An antibody Fv against a DUF4258 protein from Entotheonella

The starting design was an antibody Fv, modeled with loops from both its heavy chain (HC) and light chain (LC) resting on a largely acidic face of a DUF4258 domain-containing protein from Entotheonella. All structures and binding effects described here were computed, and none has been tested in an experiment.

The target sequence: MQWPDWWEWELEISPHVEKRMGDRDFTEIDLRTMLENADAYRTDVVEGRWLIETQHRRNRWHVIVEPDPVESLLVVITAYPVDR

The starting design: VH: DVQLQESGPSLVKPSQTLSLTCSVTGDSVTSGLWSWIRKFPGNRLEYMGYVSRLGNTYYNPSLKSRISITRDTSKNQYYLDLNSVTTEDTATYYCANRLRGYWGQGTLVTVSA VL: DIVLTQSPATLSVTPGNSVSLSCRASQSVSSFLHWYQQKSHESPRLLIKAASKLMSGIPSRFSGSGSGTDFTLSINSVETEDFGMYFCQQFYLRPVTFGGGTKLEIK

Folding the sequences together gives this model.
Amino acid sequence: MQWPDWWEWELEISPHVEKRMGDRDFTEIDLRTMLENADAYRTDVVEGRWLIETQHRRNRWHVIVEPDPVESLLVVITAYPVDR
Amino acid sequence: DVQLQESGPSLVKPSQTLSLTCSVTGDSVTSGLWSWIRKFPGNRLEYMGYVSRLGNTYYNPSLKSRISITRDTSKNQYYLDLNSVTTEDTATYYCANRLRGYWGQGTLVTVSA
Amino acid sequence: DIVLTQSPATLSVTPGNSVSLSCRASQSVSSFLHWYQQKSHESPRLLIKAASKLMSGIPSRFSGSGSGTDFTLSINSVETEDFGMYFCQQFYLRPVTFGGGTKLEIK
């Protein structure tokens, strides 16, 4: 699978994701593993954001990211398990 | 052109708070990751932390109980406060947005009685 | 913290010769490793991002390779302006960490 250029940019972690990791919903290594194991991506409903399809703990998960090309940063907006 | 300039004391006594200012011109402190990085004697670099464009902070766990990074958007400045310093905090301190290639010239802070 | 070990600590080279600088990570960082150059009395300069992507304005004699734990910065036909310190830096997991550096000096 060929990823866009922003796939390898440094991450900026949103306050929401920081809280999720502080609450131990997943770790930073879990987030990295989800991104590395992603099998598809598409545009998100919010302009400028992308939905990354992956798995974590044998469940389907989505990770929402927003590339910032001016800063060469990939902002991780949220991550959640998917039912269905 | 974007310029970063560190300012603050060059000598701080043990147990005091080290306070530095980074003045940014040519870009906004509300864009990107604005970091503090220090270089110890012997050329070891340590990433201290950042304030993001979203306003959240990240601190190196080795410093988490002692470090605070804040910003003042009206002055286009961001700040480092490092509490309870010891002689092991003697270093050259840089403010930086390293991905965009912006670094201050660095300021040597010596912690000595 | 992810430890980056650079070798050799000092590398002496005659201008015109080629060199390779090594960076080894204590765990996989995938391709998420940068290379910086720092000359005397200057701030660090980003040379290579994400293991192999040459930054704009950096001479093509510089190249990067590797993934996982083993990374190499190569300089073909070293020029006198290339002498200085070279640092690797991982951005796989926070906190970002730097290697101890390799000093490239004239033989």

Numbering is sequential along each chain rather than by an antibody convention, and residues without an HC or LC label belong to the target. The HC lay across the strands, with HC Arg53 paired to Glu12 and Asp68, HC Arg98 to Glu10, and HC Arg100 to Glu71. The LC faced the helices, where LC Lys53 paired with Glu8, LC Arg94 reached Glu18 and Glu28, and LC Phe32 and LC Tyr92 lay against Arg32. This design was the first baseline.

The first variant combined HC Arg53→Lys/LC Lys49→Tyr/LC Ala50→Lys. The arginine had bridged Glu12 and Asp68, the framework lysine had grazed Trp9 and Ser72, and the alanine had rested on Glu8. The set was predicted to be strongly unfavorable for binding. HC Lys53 kept only the Asp68 salt bridge, LC Tyr49 found no lasting partner, and LC Lys50 hydrogen-bonded to the Glu8 backbone. A long lysine may have been awkward in the alanine's place, but the three effects could not be separated.

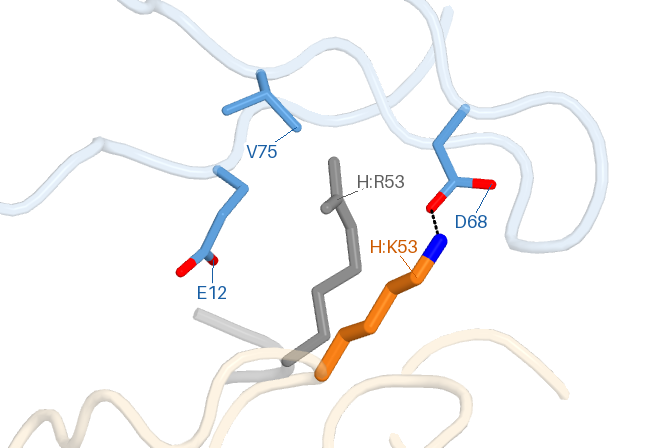
HC Arg53→Lys near Glu12, Asp68 and Val75, with the old side chain in gray, the new one in orange and target residues in blue. Each close-up shows one of several predicted models, with close polar atoms joined by dashes; the description keeps to bonds found in a majority of the models.

Next came HC Arg100→Lys/LC Tyr92→Lys. The arginine had both leaned on Glu71 and paired with it, while the tyrosine had covered Arg32 and Glu36 and hydrogen-bonded to each. Predicted binding strength was far lower than for the baseline. Both lysines formed salt bridges, to Glu71 and Glu36 respectively, but neither retained the packing against that glutamate, and LC Phe32 slipped off Arg32. Complementary charge apparently could not replace the broad surfaces of a guanidinium group and an aromatic ring.

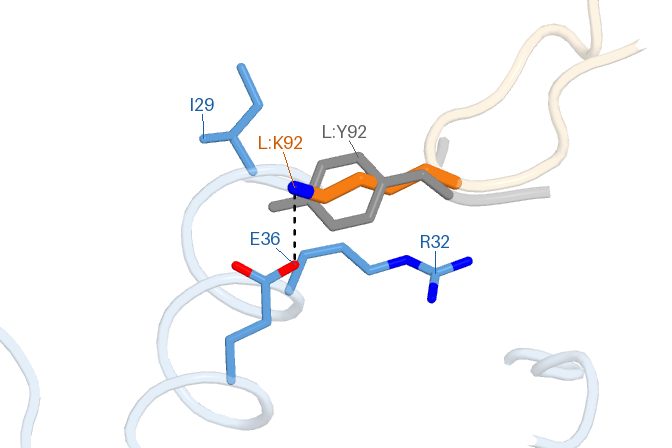
LC Tyr92→Lys beside Ile29, Arg32 and Glu36.

In HC Gly32→Ser/HC Arg53→Lys/HC Asn56→Ser, the glycine had only skimmed Glu71 and Leu73, the arginine had held Glu12 and Asp68, and the asparagine had touched Pro15 and bonded to the Ile13 backbone. The modeled complex was likely tighter than with the baseline, and all three replacements were carried forward. HC Ser32 and the backbone of HC Leu33 now hydrogen-bonded to Glu71, and HC Asp27 no longer sat close to that like charge. Better accommodation of Glu71 may have outweighed the reduced contacts at HC positions 53 and 56, although no replacement was tested alone.

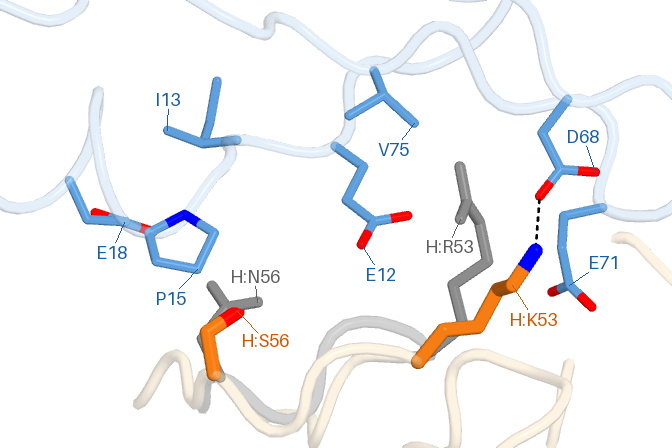
HC Arg53→Lys/HC Asn56→Ser with Glu12, Ile13, Pro15 and Asp68 among the surrounding residues.

The following variant was HC Asn97→Val/LC Ser30→Lys/LC Phe91→Val. The asparagine had hydrogen-bonded to Glu71, the serine had scarcely reached Glu36, and the phenylalanine had lain on Glu10 with its backbone bonded to Arg32. The prediction was a poorer binder than the baseline. LC Lys30 settled against Glu36 and LC Val91 still touched Glu10, but the backbone bond to Arg32 was gone, and HC Val97 made no stable contact. Losing these polar links probably cost more than the lysine added.

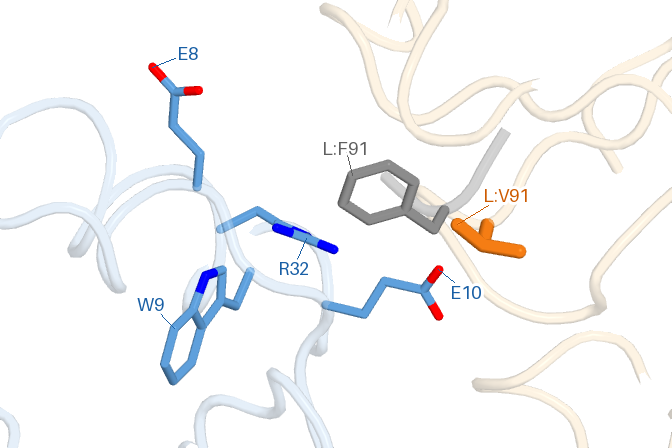
LC Phe91→Val among Glu8, Trp9, Glu10 and Arg32.

LC Phe91→Tyr then changed that same ring over Glu10, this time alone. It was computed to be favorable for binding and joined the baseline. The tyrosine preserved the Glu10 packing and the backbone bond to Arg32, and added a hydrogen bond to the Glu8 backbone. The two side chains differ only by a hydroxyl, so the likely explanation was that a ring already in place could deliver a donor to a main-chain carbonyl.

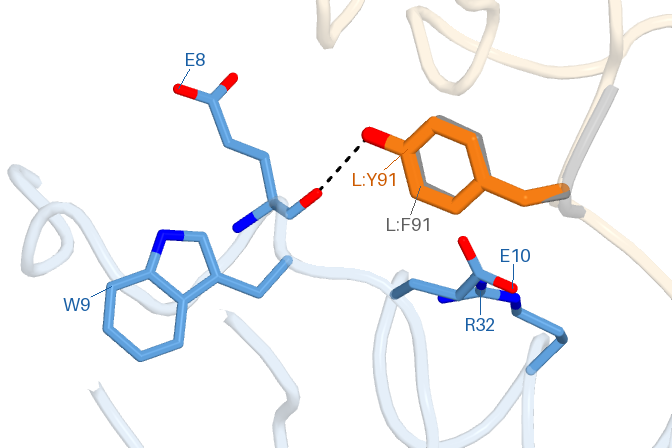
LC Phe91→Tyr with Glu8, Trp9, Glu10 and Arg32.

LC Ala50→Pro replaced a residue that by now only brushed Glu8. Modeled binding strength seemed level with the baseline, which was retained. Proline sat more fully against Glu8, but a little extra nonpolar contact with a charged residue apparently offered little.

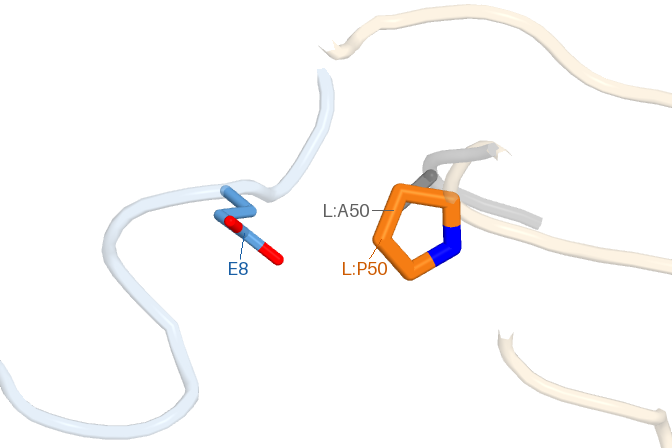
LC Ala50→Pro next to Glu8.

LC Leu93→Gln/LC Arg94→Gln altered the third LC loop. The leucine had rested on Glu28 and Ile29, and the arginine had lain along Ile13 and Glu28 while pairing with Glu18 and Glu28. The complex was predicted to be far looser than with the baseline. No reliable binding arrangement emerged, so new contacts could not be read. Glutamine offers neither leucine's hydrophobic surface nor arginine's charge, and either loss could have mattered.

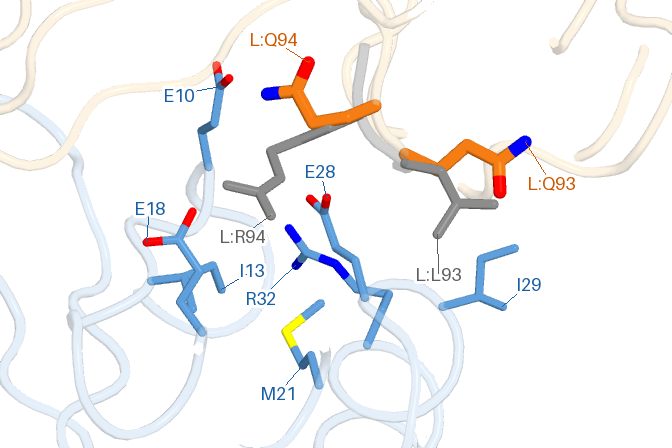
LC Leu93→Gln/LC Arg94→Gln near Ile13, Glu18, Glu28 and Ile29.

With HC Ser56→Tyr/HC Asn97→Arg, larger side chains replaced a serine at the edge of Pro15 and the asparagine bonded to Glu71. The expected result was a much poorer binder than the baseline. The tyrosine lay on Pro15 and the arginine paired with Glu71, but HC Arg100 lost its own salt bridge there, the HC Leu33 backbone bond disappeared, and HC Asp27 was again near Glu71. The new arginine seemed to displace existing partners, though the tyrosine may have contributed too.

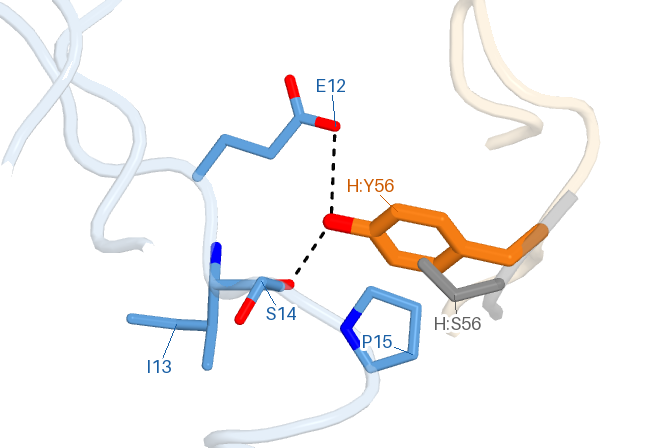
HC Ser56→Tyr beside Glu12, Ile13, Ser14 and Pro15.

HC Ser52→Asn lengthened a residue that made only glancing contact with Glu12 in the baseline. It was predicted to be neutral for binding and was not kept. The asparagine hydrogen-bonded to Glu12, perhaps merely exchanging a bond to water for a bond to the target.

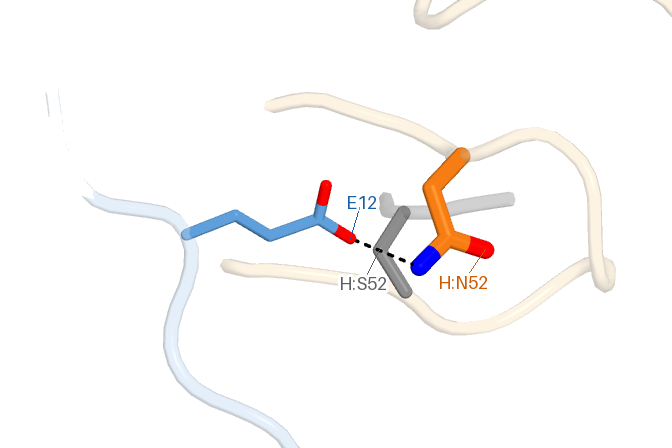
HC Ser52→Asn facing Glu12.

HC Asn97→Tyr returned to the asparagine bonded to Glu71, now without accompanying changes. Computed binding strength was lower than for the baseline. The tyrosine both hydrogen-bonded to Glu71 and lay against it, and HC Arg100 gained a bond to the Val70 backbone. Yet, as with arginine at this position, the HC Arg100 salt bridge and HC Leu33 backbone bond were lost, and HC Asp27 neighbored Glu71. Bulk here seemed to help local contact at the expense of the surrounding network.

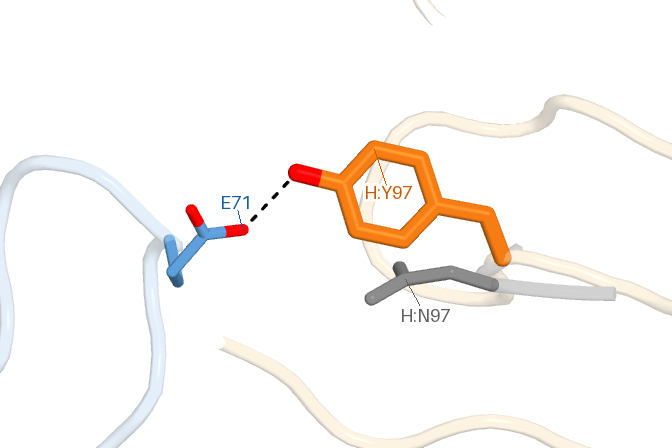
HC Asn97→Tyr at Glu71.

HC Ser52→Asn/HC Arg100→Pro joined the replacement beside Glu12 to one at the arginine that had rested on Val70 and Glu71 and paired with the latter. The modeled complex was likely looser than with the baseline. HC Asn52 again engaged Glu12, but the proline held no lasting contact, and HC Leu33 and HC Asn97 both let go of Glu71. Since the asparagine alone had been neutral, exchanging the arginine for proline was the probable cause.

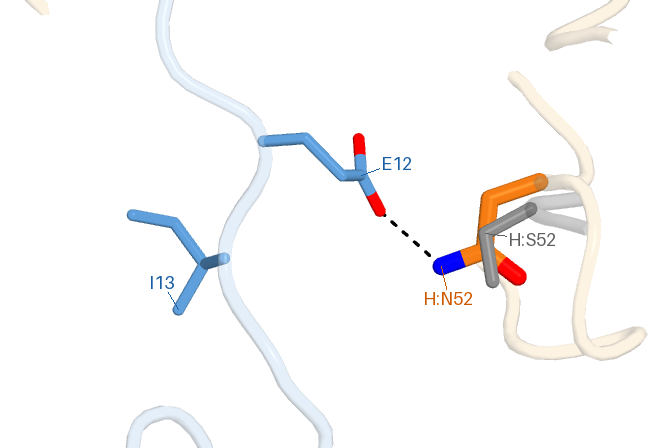
HC Ser52→Asn alongside Glu12 and Ile13.

HC Asn97→Asp/LC Leu93→Pro changed the hydrogen-bond partner of Glu71 and the leucine covering Glu28 and Ile29. The prediction was a far poorer binder than the baseline, and its position on the target was too uncertain to assign contacts. Aspartate could have repelled Glu71, and proline could have distorted the loop carrying LC Arg94, but both explanations remained conjecture.

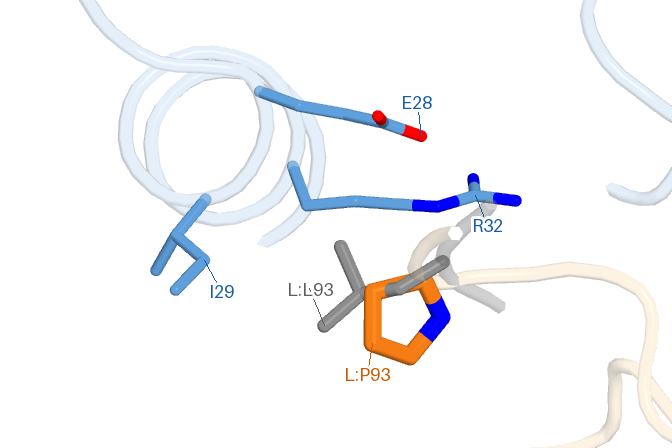
LC Leu93→Pro near Glu28, Ile29 and Arg32, with the variant superimposed on the earlier design's pose.

LC Lys49→Leu removed a framework charge that had just grazed Trp9. It was computed to be neutral for binding, and the baseline stood. The leucine made no persistent contact, while HC Leu99 picked up Ser72. This position seemed too peripheral for its charge to count.

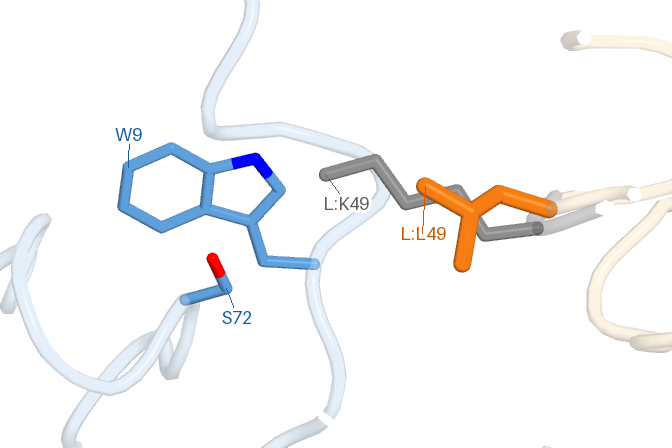
LC Lys49→Leu near Trp9 and Ser72.

LC Phe32→Leu/LC Tyr92→Phe changed the two rings against Arg32, the first also touching Glu8 and the second touching and hydrogen-bonding to Glu36. Predicted binding strength was lower than for the baseline. The leucine reached only Glu8, and the phenylalanine kept Arg32 but lost Glu36. Giving up contact with both of these helix residues probably outweighed a new touch between LC Tyr91 and Trp9.

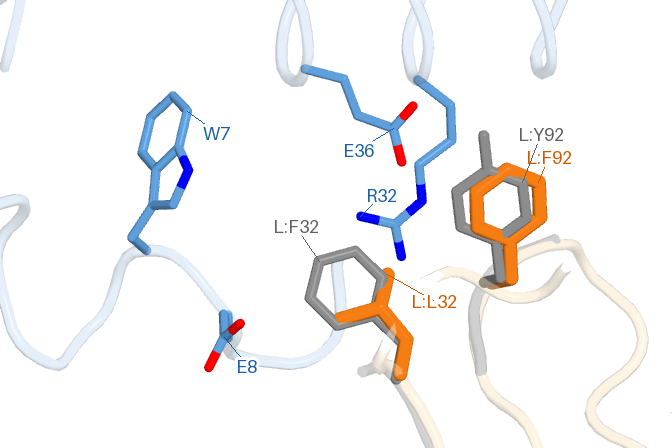
LC Phe32→Leu/LC Tyr92→Phe with Trp7, Glu8, Arg32 and Glu36.

In HC Thr57→Glu/HC Arg98→Asp/LC Arg94→Lys, the threonine had had no regular partner, HC Arg98 had paired with Glu10, and LC Arg94 had bridged Glu18 and Glu28. The complex was expected to be far looser than with the baseline, and the modeling gave no dependable placement. Adding acids against an acidic surface, especially opposite Glu10, was a plausible cause, though lysine may also have been a poor substitute for the bridging arginine.

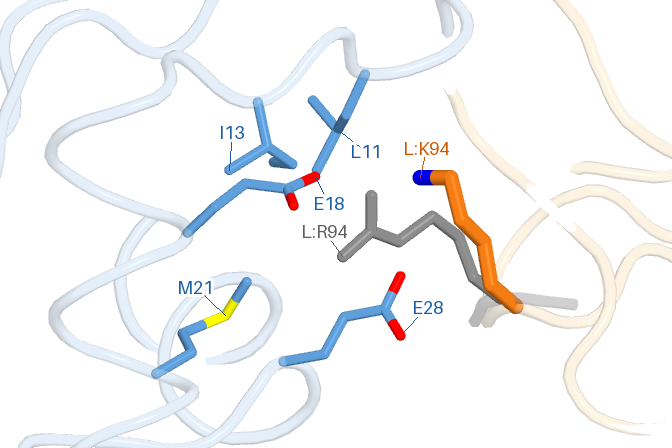
LC Arg94→Lys near Ile13, Glu18, Met21 and Glu28.

HC Leu99→Pro/LC Phe32→Arg replaced the leucine lying on Glu10 and Leu73 and the ring lying on Glu8 and Arg32. The prediction was a better binder than the baseline, and both replacements were kept. Proline retained the leucine's partners, added Ser72 and may have stiffened the loop. LC Arg32 paired with Glu36 and bonded to the Trp7 backbone, despite the like charge of the target's Arg32 nearby. These gains apparently outweighed lost bonds from HC Leu33 and HC Asn97 to Glu71 and from LC Tyr91 to Arg32, as well as the renewed closeness of HC Asp27 to Glu71. Neither replacement could be credited alone.

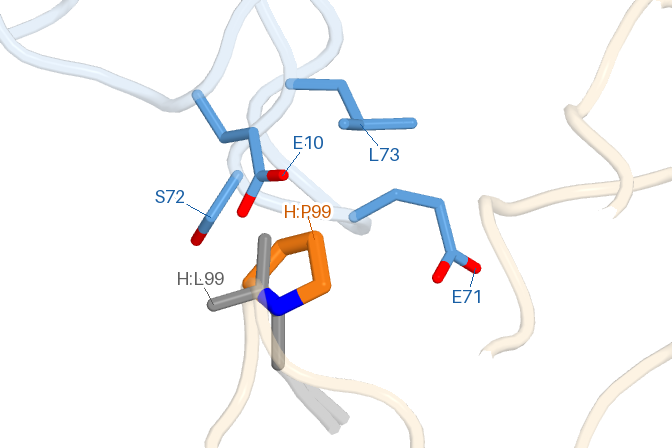
HC Leu99→Pro against Glu10, Glu71, Ser72 and Leu73.

That variant was the best overall, with a confidently modeled interface and far better predicted binding than the start. It carried HC Gly32→Ser/HC Arg53→Lys/HC Asn56→Ser/HC Leu99→Pro/LC Phe32→Arg/LC Phe91→Tyr.

The final design: VH: DVQLQESGPSLVKPSQTLSLTCSVTGDSVTSSLWSWIRKFPGNRLEYMGYVSKLGSTYYNPSLKSRISITRDTSKNQYYLDLNSVTTEDTATYYCANRPRGYWGQGTLVTVSA VL: DIVLTQSPATLSVTPGNSVSLSCRASQSVSSRLHWYQQKSHESPRLLIKAASKLMSGIPSRFSGSGSGTDFTLSINSVETEDFGMYFCQQYYLRPVTFGGGTKLEIK

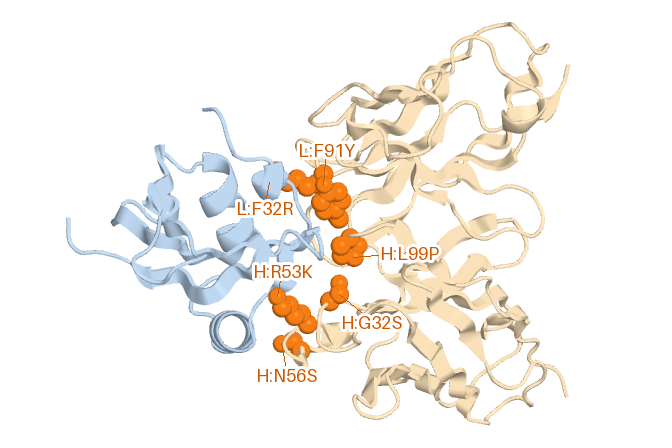
The whole final complex, with the target in pale blue, the binder in pale orange and the side chains that differ from the start as orange spheres.

For this target, the predictions favored positive side chains placed opposite particular acids: HC Arg98 at Glu10, HC Arg100 at Glu71, LC Arg94 between Glu18 and Glu28, HC Lys53 at Asp68, LC Lys53 at Asp5 and Glu8, and LC Arg32 at Glu36. They favored tyrosines at LC positions 91 and 92, nonpolar contact from LC Leu93 at Ile29 and from HC Leu33 and HC Pro99 at Leu73, and small polar residues at HC positions 32 and 97 around Glu71. The clearest single gain came from the hydroxyl of LC Tyr91, while most other preferences rested on combined replacements.

The predictions argued against bulk at HC position 97, new acids facing this surface, and giving up the arginines at HC positions 98 and 100 or LC position 94. An added salt bridge or hydrogen bond was not enough in itself, and was most promising when the contacts around it survived.